This site on an actinomycete acyl carrier protein mixes exposed leucines and valines with aspartates and glutamates. An antibody Fv that covers it must deal with both: nonpolar groups that readily shed water, and neighbouring carboxylates that are costly to bury. All structures and binding changes here are computed, and none is measured in the lab.

Target sequence: MADRQYIVESVQQRLREVVPDLREETLDADKDLREFAGFDSLGVLEILVWLESEFSLVIPDEELNIDNFSSVGKMADYVVDHR

Starting Fv: VH: QVQLVQSGAEVKKPGSSVKVSCKASGGSISNFGVSWVRQAPGQGLEWMGWISLDLGRTNYAQKFQGRVIITADESSNTAYMELNSLKSEDTAVYYCAKDLGPELRGQLPIYAGAMDIWGQGTMVTVSS VL: DIVLTQTPLSLPVSLGDQASISCRSSQSLLTRLQKNQLHWYLQKPGQSPKLLIYKVSDRASGVPDRFSGSGSGTDFTLKISRVEAEDLGVYFCSQLFSGLRITFGAGTKLELK

Numbering is sequential along each chain, with no antibody scheme applied. Binder residues carry VH or VL, and all others belong to the target.

## Variant 1: both third loops

VH Y111G removes an aromatic ring from CDR-H3, and VL L100T makes a CDR-L3 residue smaller and more polar. Both original side chains rest against target L42. Predicted binding outlook: likely strongly negative.

No reliable placement on the target emerges, so there are no new contacts to read. Lost cover over L42 or a floppier CDR-H3 could be responsible. The starting design remains the running best.

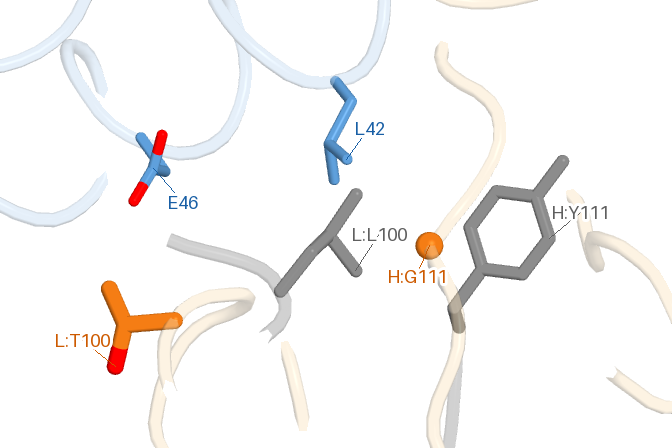
VL L100T and VH Y111G near target L42 and E46, with old side chains in gray, new ones in orange and target residues in blue. Dashes in these pictures mark polar contacts in a single prediction; some don't hold up in repeat predictions, and the text doesn't count them.

## Variant 2: CDR-H3 and CDR-L1

VH P109L replaces a proline lying against target S41, and VL Q34M replaces a glutamine on L45 and V49. Predicted consequence of the pair: strengthened binding.

VH L109 keeps the S41 contact and adds a hydrogen bond to it through the backbone, plausibly because leucine has the amide NH that proline lacks. VL M34 meets the same two nonpolar residues with a less polar side chain. Either mutation could help, and both enter the running best.

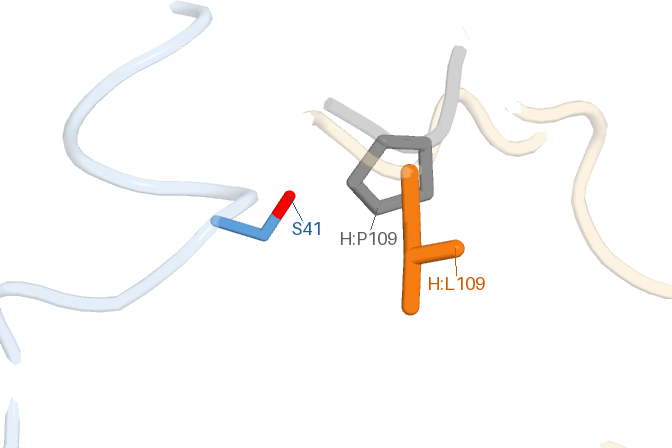
VH P109L beside target S41.

## Variant 3: two leucines

VH R105L replaces an arginine that contacts target L64 and forms a salt bridge with D61. VL S98L replaces a serine against E46. The modelled interface after these mutations is plausibly more stable.

VH L105 retains only L64, while VL L98 reaches L45 and V49. Nearby, VL L100 shifts from L42 to E46, VH I110 loosens from L45, and VH Y111 leaves L42. The new nonpolar packing seems to outweigh these losses and the missing salt bridge. Both mutations are carried forward.

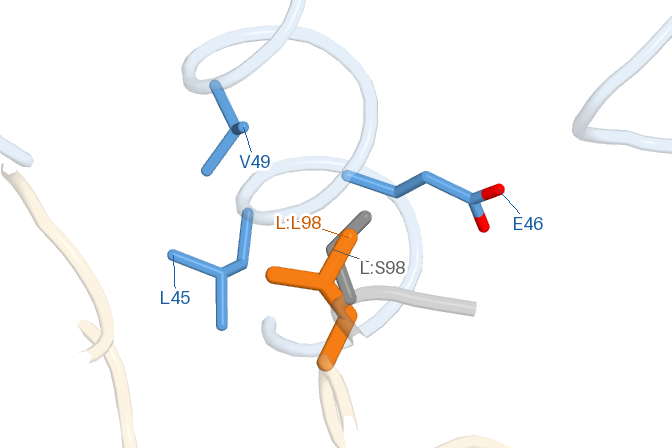
VL S98L with target L45, E46 and V49.

## Variant 4: charge, ring and branch

The mutations are VH G106R, VH L109F and VL L98I. The glycine grazes target D61 and L64, the VH leucine's backbone bonds to S41, and the VL leucine covers L45 and V49. As modelled, the combination appears to impair binding severely.

The complex has no dependable predicted geometry, so contacts cannot identify the cause. Replacing glycine may restrict the loop's conformation, but the other mutations are also suspects. The running best stands.

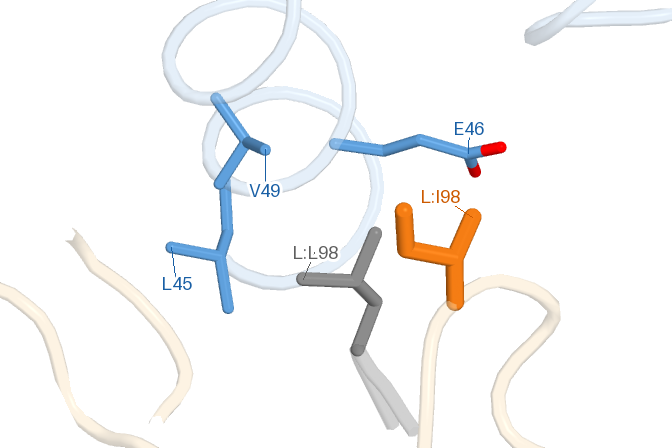
VL L98I, laid onto the earlier design's pose, with target L45, E46 and V49.

## Variant 5: three loops

VH D54E and VL K35P alter residues with no persistent target contact, while VL L100Y replaces a leucine against E46. Predicted binding outlook: likely positive.

VH E54 and VL P35 still make no lasting contact, and VL Y100 only brushes L42. The contacts do not explain the gain, though an effect on loop shape is possible. All three mutations join the running best.

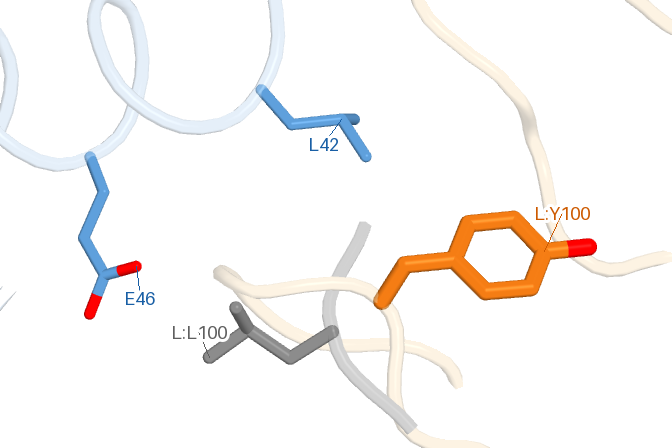
VL L100Y near target L42 and E46.

## Variant 6: two reversions

VH L105R and VL L98S restore two starting residues. In the running best, the VH leucine sits on target L64 and the VL leucine spans L45, E46 and V49. Computed consequence of the reversions: weakened binding.

VH R105 recovers its D61 salt bridge, but VL S98 hardly reaches E46. Packing returns for VH I110 on L45 and VL M34 on V49, and VL Y100 settles on L42 as VH L55 leaves it. This agrees with variant 3: the leucine pair seems worth more than the salt bridge. Neither reversion is kept.

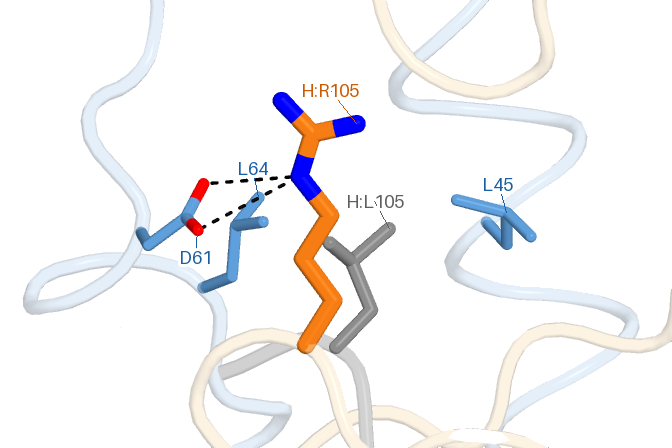
VH L105R with target L45, D61 and L64.

## Variant 7: neighbours in CDR-H3

VH L105M changes the leucine on target L64, and VH G106K adds a side chain where glycine skims D61 and L64. The predicted interface is plausibly far less stable.

VH K106 forms a salt bridge with D61, but VH M105 holds no regular contact. The backbone hydrogen bond from VH Q107 to L64 disappears, as does packing of VH L108 on N65 and VL L33 on L45. The loop may be accommodating the lysine at the expense of its wider fit. The running best is unchanged.

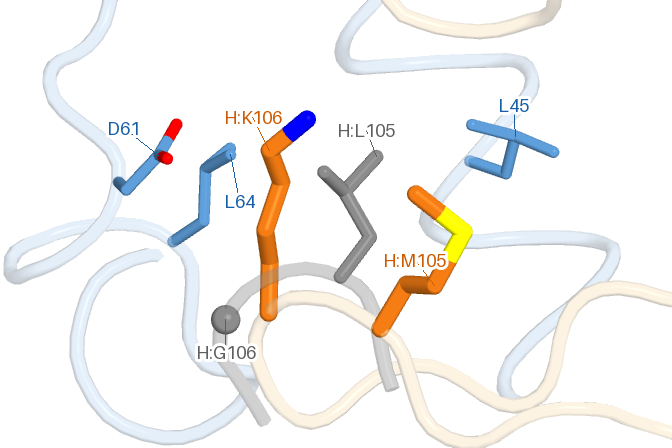
VH G106K and VH L105M with target L45, D61 and L64.

## Variant 8: size and charge

This variant combines VH Q107W, VH L108V and VL G99R. The glutamine touches target N65 and pairs backbones with L64. The leucine nestles among S41, V44, L45, L64 and N65, and the glycine grazes E46. The modelled combination appears to impair binding greatly.

VH W107 keeps the backbone bond and meets I66, while VL R99 forms a salt bridge with E46. However, VH V108 reaches only L45, VL L33 loses L64, and VL L98 loses E46. Valine is probably too short for this hollow, and added packing on D40, S41 and L42 does not compensate. The variant is dropped.

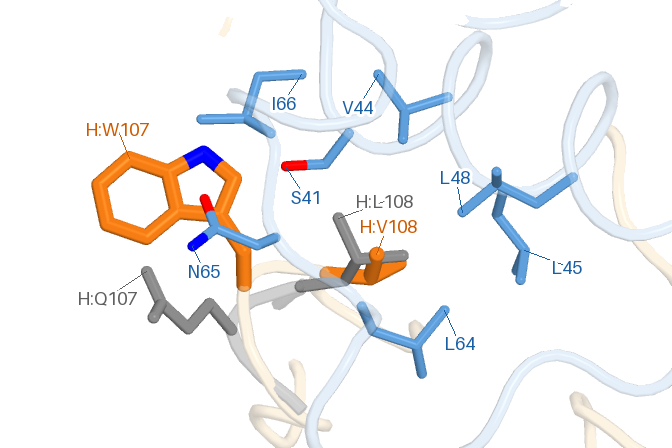
VH L108V and VH Q107W among target S41, V44, L45, L48, L64, N65 and I66.

## Variant 9: the flanks of CDR-H3

VH L100R and VH A112P change two residues that make no sustained contact with the target. Predicted binding outlook: likely neutral.

Neither new residue engages the target, which may be why such different chemistry is tolerated. The running best stays as it is.

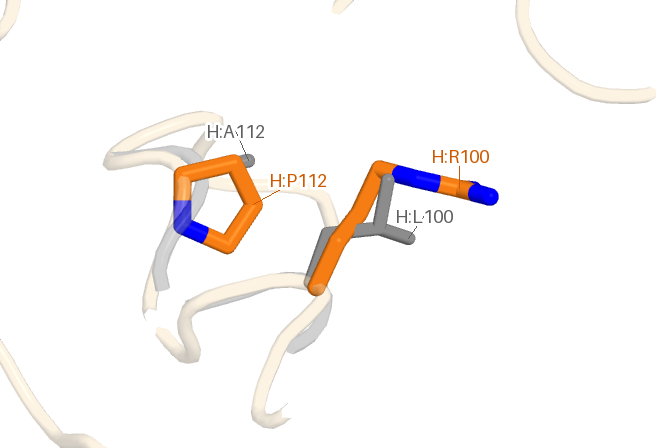
VH L100R and VH A112P, with no target residue close enough to draw.

## Variant 10: proline and histidine

VH A112P, at a position without steady contact, now accompanies VL T31H, which replaces a threonine against target V49. Expected consequence of the pair: preserved binding.

VL H31 also lies on V49, and VH P112 stays unengaged. Histidine seems to do the threonine's modest job about equally well. Neither mutation is adopted.

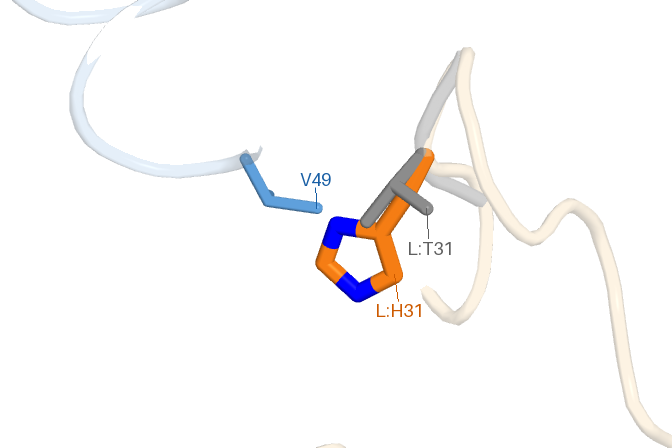
VL T31H beside target V49.

## Variant 11: CDR-H2 and CDR-L1

VH N59G removes a side chain with no lasting target contact, and VL T31R replaces the threonine on V49. The computed interface is plausibly as stable as before.

VH G59 remains uninvolved, VL R31 only skims V49, and VL L33 loses L48. These particular contacts appear to contribute little. The running best is retained.

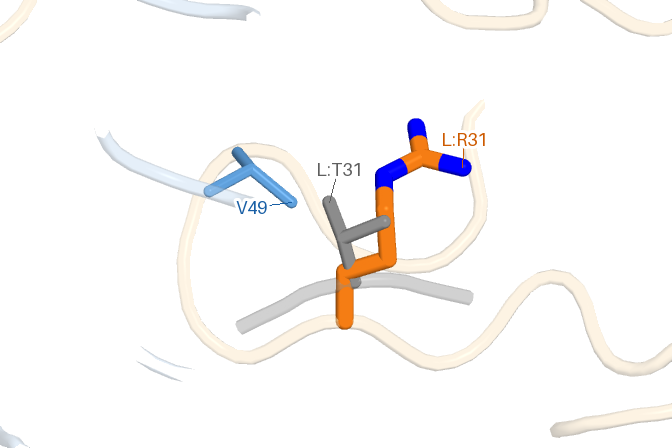
VL T31R beside target V49.

## Variant 12: phenylalanine and glycine

VH L109F changes the residue whose backbone bonds to target S41. VL R32G removes an arginine that forms a salt bridge with E52, lies against V58 and hydrogen bonds to the I59 backbone. In the model, the pair appears to impair binding severely.

VH F109 preserves the S41 bond, whereas VL G32 keeps only a faint contact with E52. Loss of the arginine's network is the likelier cause, although VH L109F also occurs in variant 4 and cannot be cleared. Both mutations are discarded.

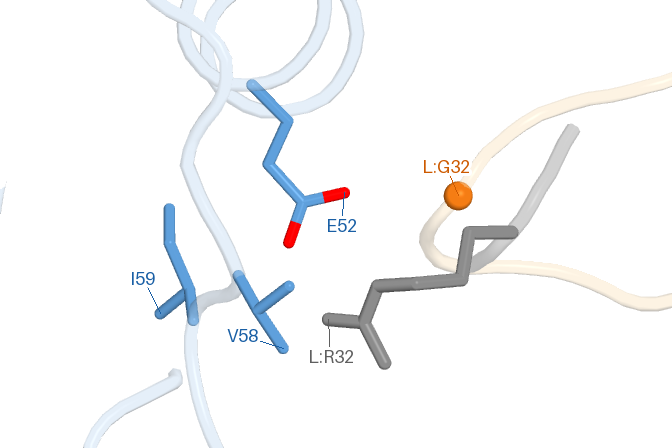
VL R32G with target E52, V58 and I59.

## Variant 13: three reversions

VH L105R, VH L109P and VL L98S replace leucines that respectively contact target L64, bond through the backbone to S41, and cover L45, E46 and V49. Predicted binding outlook: likely strongly negative.

VH R105 pairs with D61, VL S98 touches E46, and VH I110 regains L45. VH P109 meets S41 without the hydrogen bond. Only this proline distinguishes the variant from variant 6, and the larger drop supports a role for that bond. The running best holds.

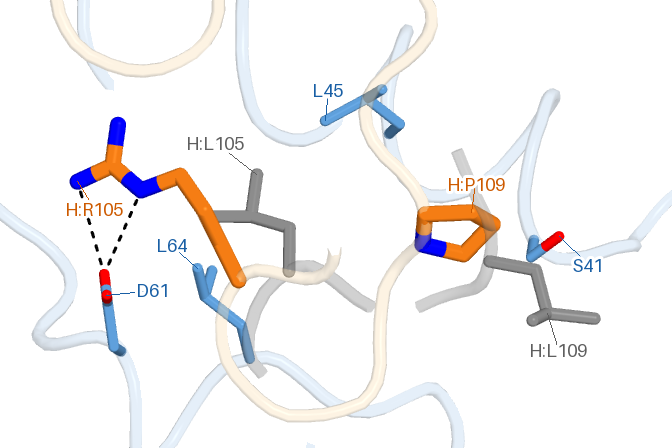
VH L105R and VH L109P with target S41, L45, D61 and L64.

## Variant 14: tryptophan and lysine

VH L105W enlarges the residue on target L64, and VL G99K adds a charge where glycine just reaches E46. Predicted consequence of the pair: greatly weakened binding.

VH W105 keeps L64 and hydrogen bonds to D61, VL K99 forms a salt bridge with E46, and VH I110 gains L45. Meanwhile VL L98 comes away from L45 and E46. The added polar contacts may not repay the disturbed leucine packing. Neither mutation goes forward.

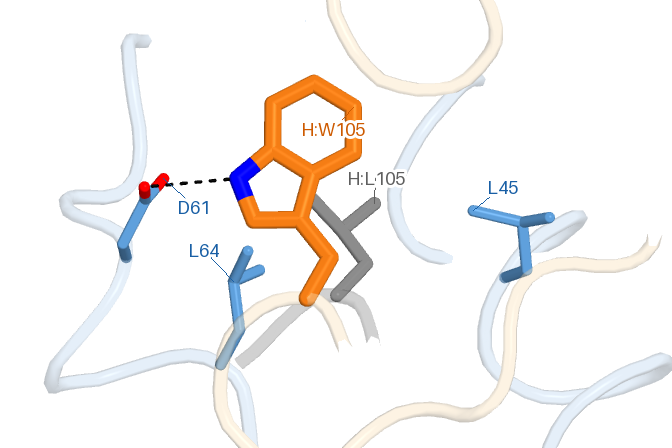
VH L105W with target L45, D61 and L64.

## Variant 15: valine and arginine

VH L105V shortens the leucine on target L64, and VL L98R replaces the one across L45, E46 and V49. The modelled interface is plausibly much less stable.

VH V105 touches D61 instead of L64. VL R98 forms a salt bridge with E46 but leaves L45 and V49 and approaches the positive charge of target R14. Although VH I110 picks up L45, lost nonpolar cover and charge repulsion probably dominate. The variant is set aside.

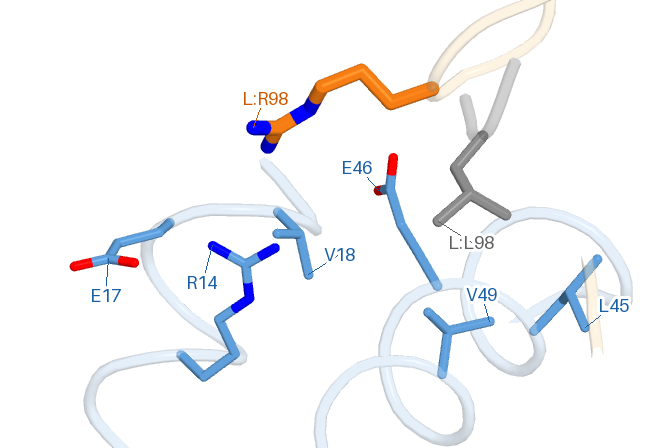
VL L98R with target R14, E17, V18, L45, E46 and V49.

## Variant 16: aspartate and phenylalanine

VH L55D replaces a CDR-H2 leucine on target L42, and VH I110F enlarges a CDR-H3 residue that lightly touches L45. As modelled, the pair appears to impair binding sharply.

VH D55 gives up L42 and sits near D40, where the two carboxylates probably repel. VH F110 settles against L45, but VL L98 loses that residue, so the ring may merely exchange one contact for another. The running best is unchanged.

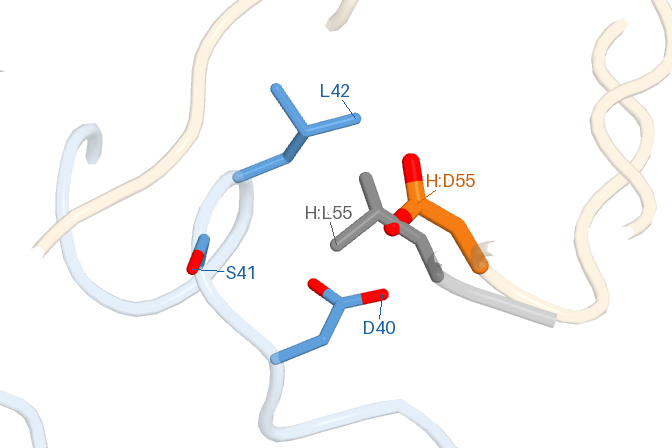
VH L55D with target D40, S41 and L42.

## Variant 17: adjacent leucines

VH L108Q changes the leucine among target S41, V44, L45, L64 and N65, and VH L109I changes its neighbour, whose backbone bonds to S41. Predicted binding outlook: likely strongly negative.

VH Q108 makes only glancing contacts with S41, L64, N65 and I66. VH I109 loses the hydrogen bond, and VL L98 loses L45. A polar amide probably suits this largely nonpolar hollow poorly, and isoleucine's branching near the backbone may add strain. Neither mutation is kept.

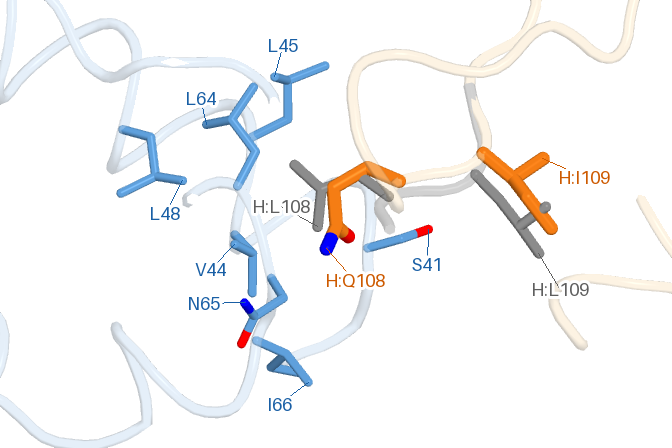
VH L108Q and VH L109I among target S41, V44, L45, L48, L64, N65 and I66.

## The final design and the target's preferences

The overall best is variant 5, predicted to bind far better than the start and modelled with a confident interface. It carries VH D54E, VH R105L and VH P109L, together with VL Q34M, VL K35P, VL S98L and VL L100Y.

Final Fv: VH: QVQLVQSGAEVKKPGSSVKVSCKASGGSISNFGVSWVRQAPGQGLEWMGWISLELGRTNYAQKFQGRVIITADESSNTAYMELNSLKSEDTAVYYCAKDLGPELLGQLLIYAGAMDIWGQGTMVTVSS VL: DIVLTQTPLSLPVSLGDQASISCRSSQSLLTRLMPNQLHWYLQKPGQSPKLLIYKVSDRASGVPDRFSGSGSGTDFTLKISRVEAEDLGVYFCSQLFLGYRITFGAGTKLELK

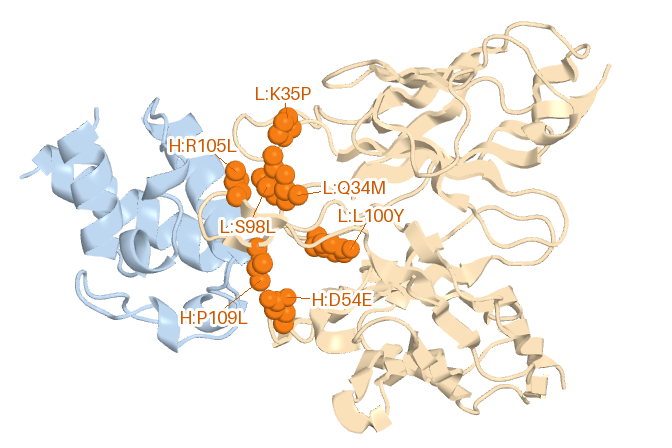
The final complex, with the target in pale blue, the binder in pale orange and side chains that differ from the start as orange spheres.

The predictions favor leucine-shaped side chains over the target's nonpolar face. VH L108 fills the hollow by V44, L45 and L64, VL L33 and VL L98 cover L45 and V49, and VH L105 rests on L64. VL M34 adds to the cover on L45, while VH W50 and VH L55 hold L42. Because mutations come in groups, most single-position preferences remain inferences.

Around this core, the favored designs keep arginines at VL 32 and VH 57, facing target E52 and D40. They also keep backbone hydrogen bonds from VH Q107 to L64 and from VH 109 to S41, where leucine is preferred to proline. VL 31, VH 59, VH 100 and VH 112 tolerate the substitutions tried.

The predictions argue against a shorter or polar residue at VH 108, an acid beside D40, and removal of the VL R32 side chain. They also discourage pursuing every carboxylate: each variant that adds a salt bridge to D61 or E46 loses packing somewhere and is predicted to bind less well. On this target, they favor preserving the nonpolar fit and backbone bonds over adding charge pairs.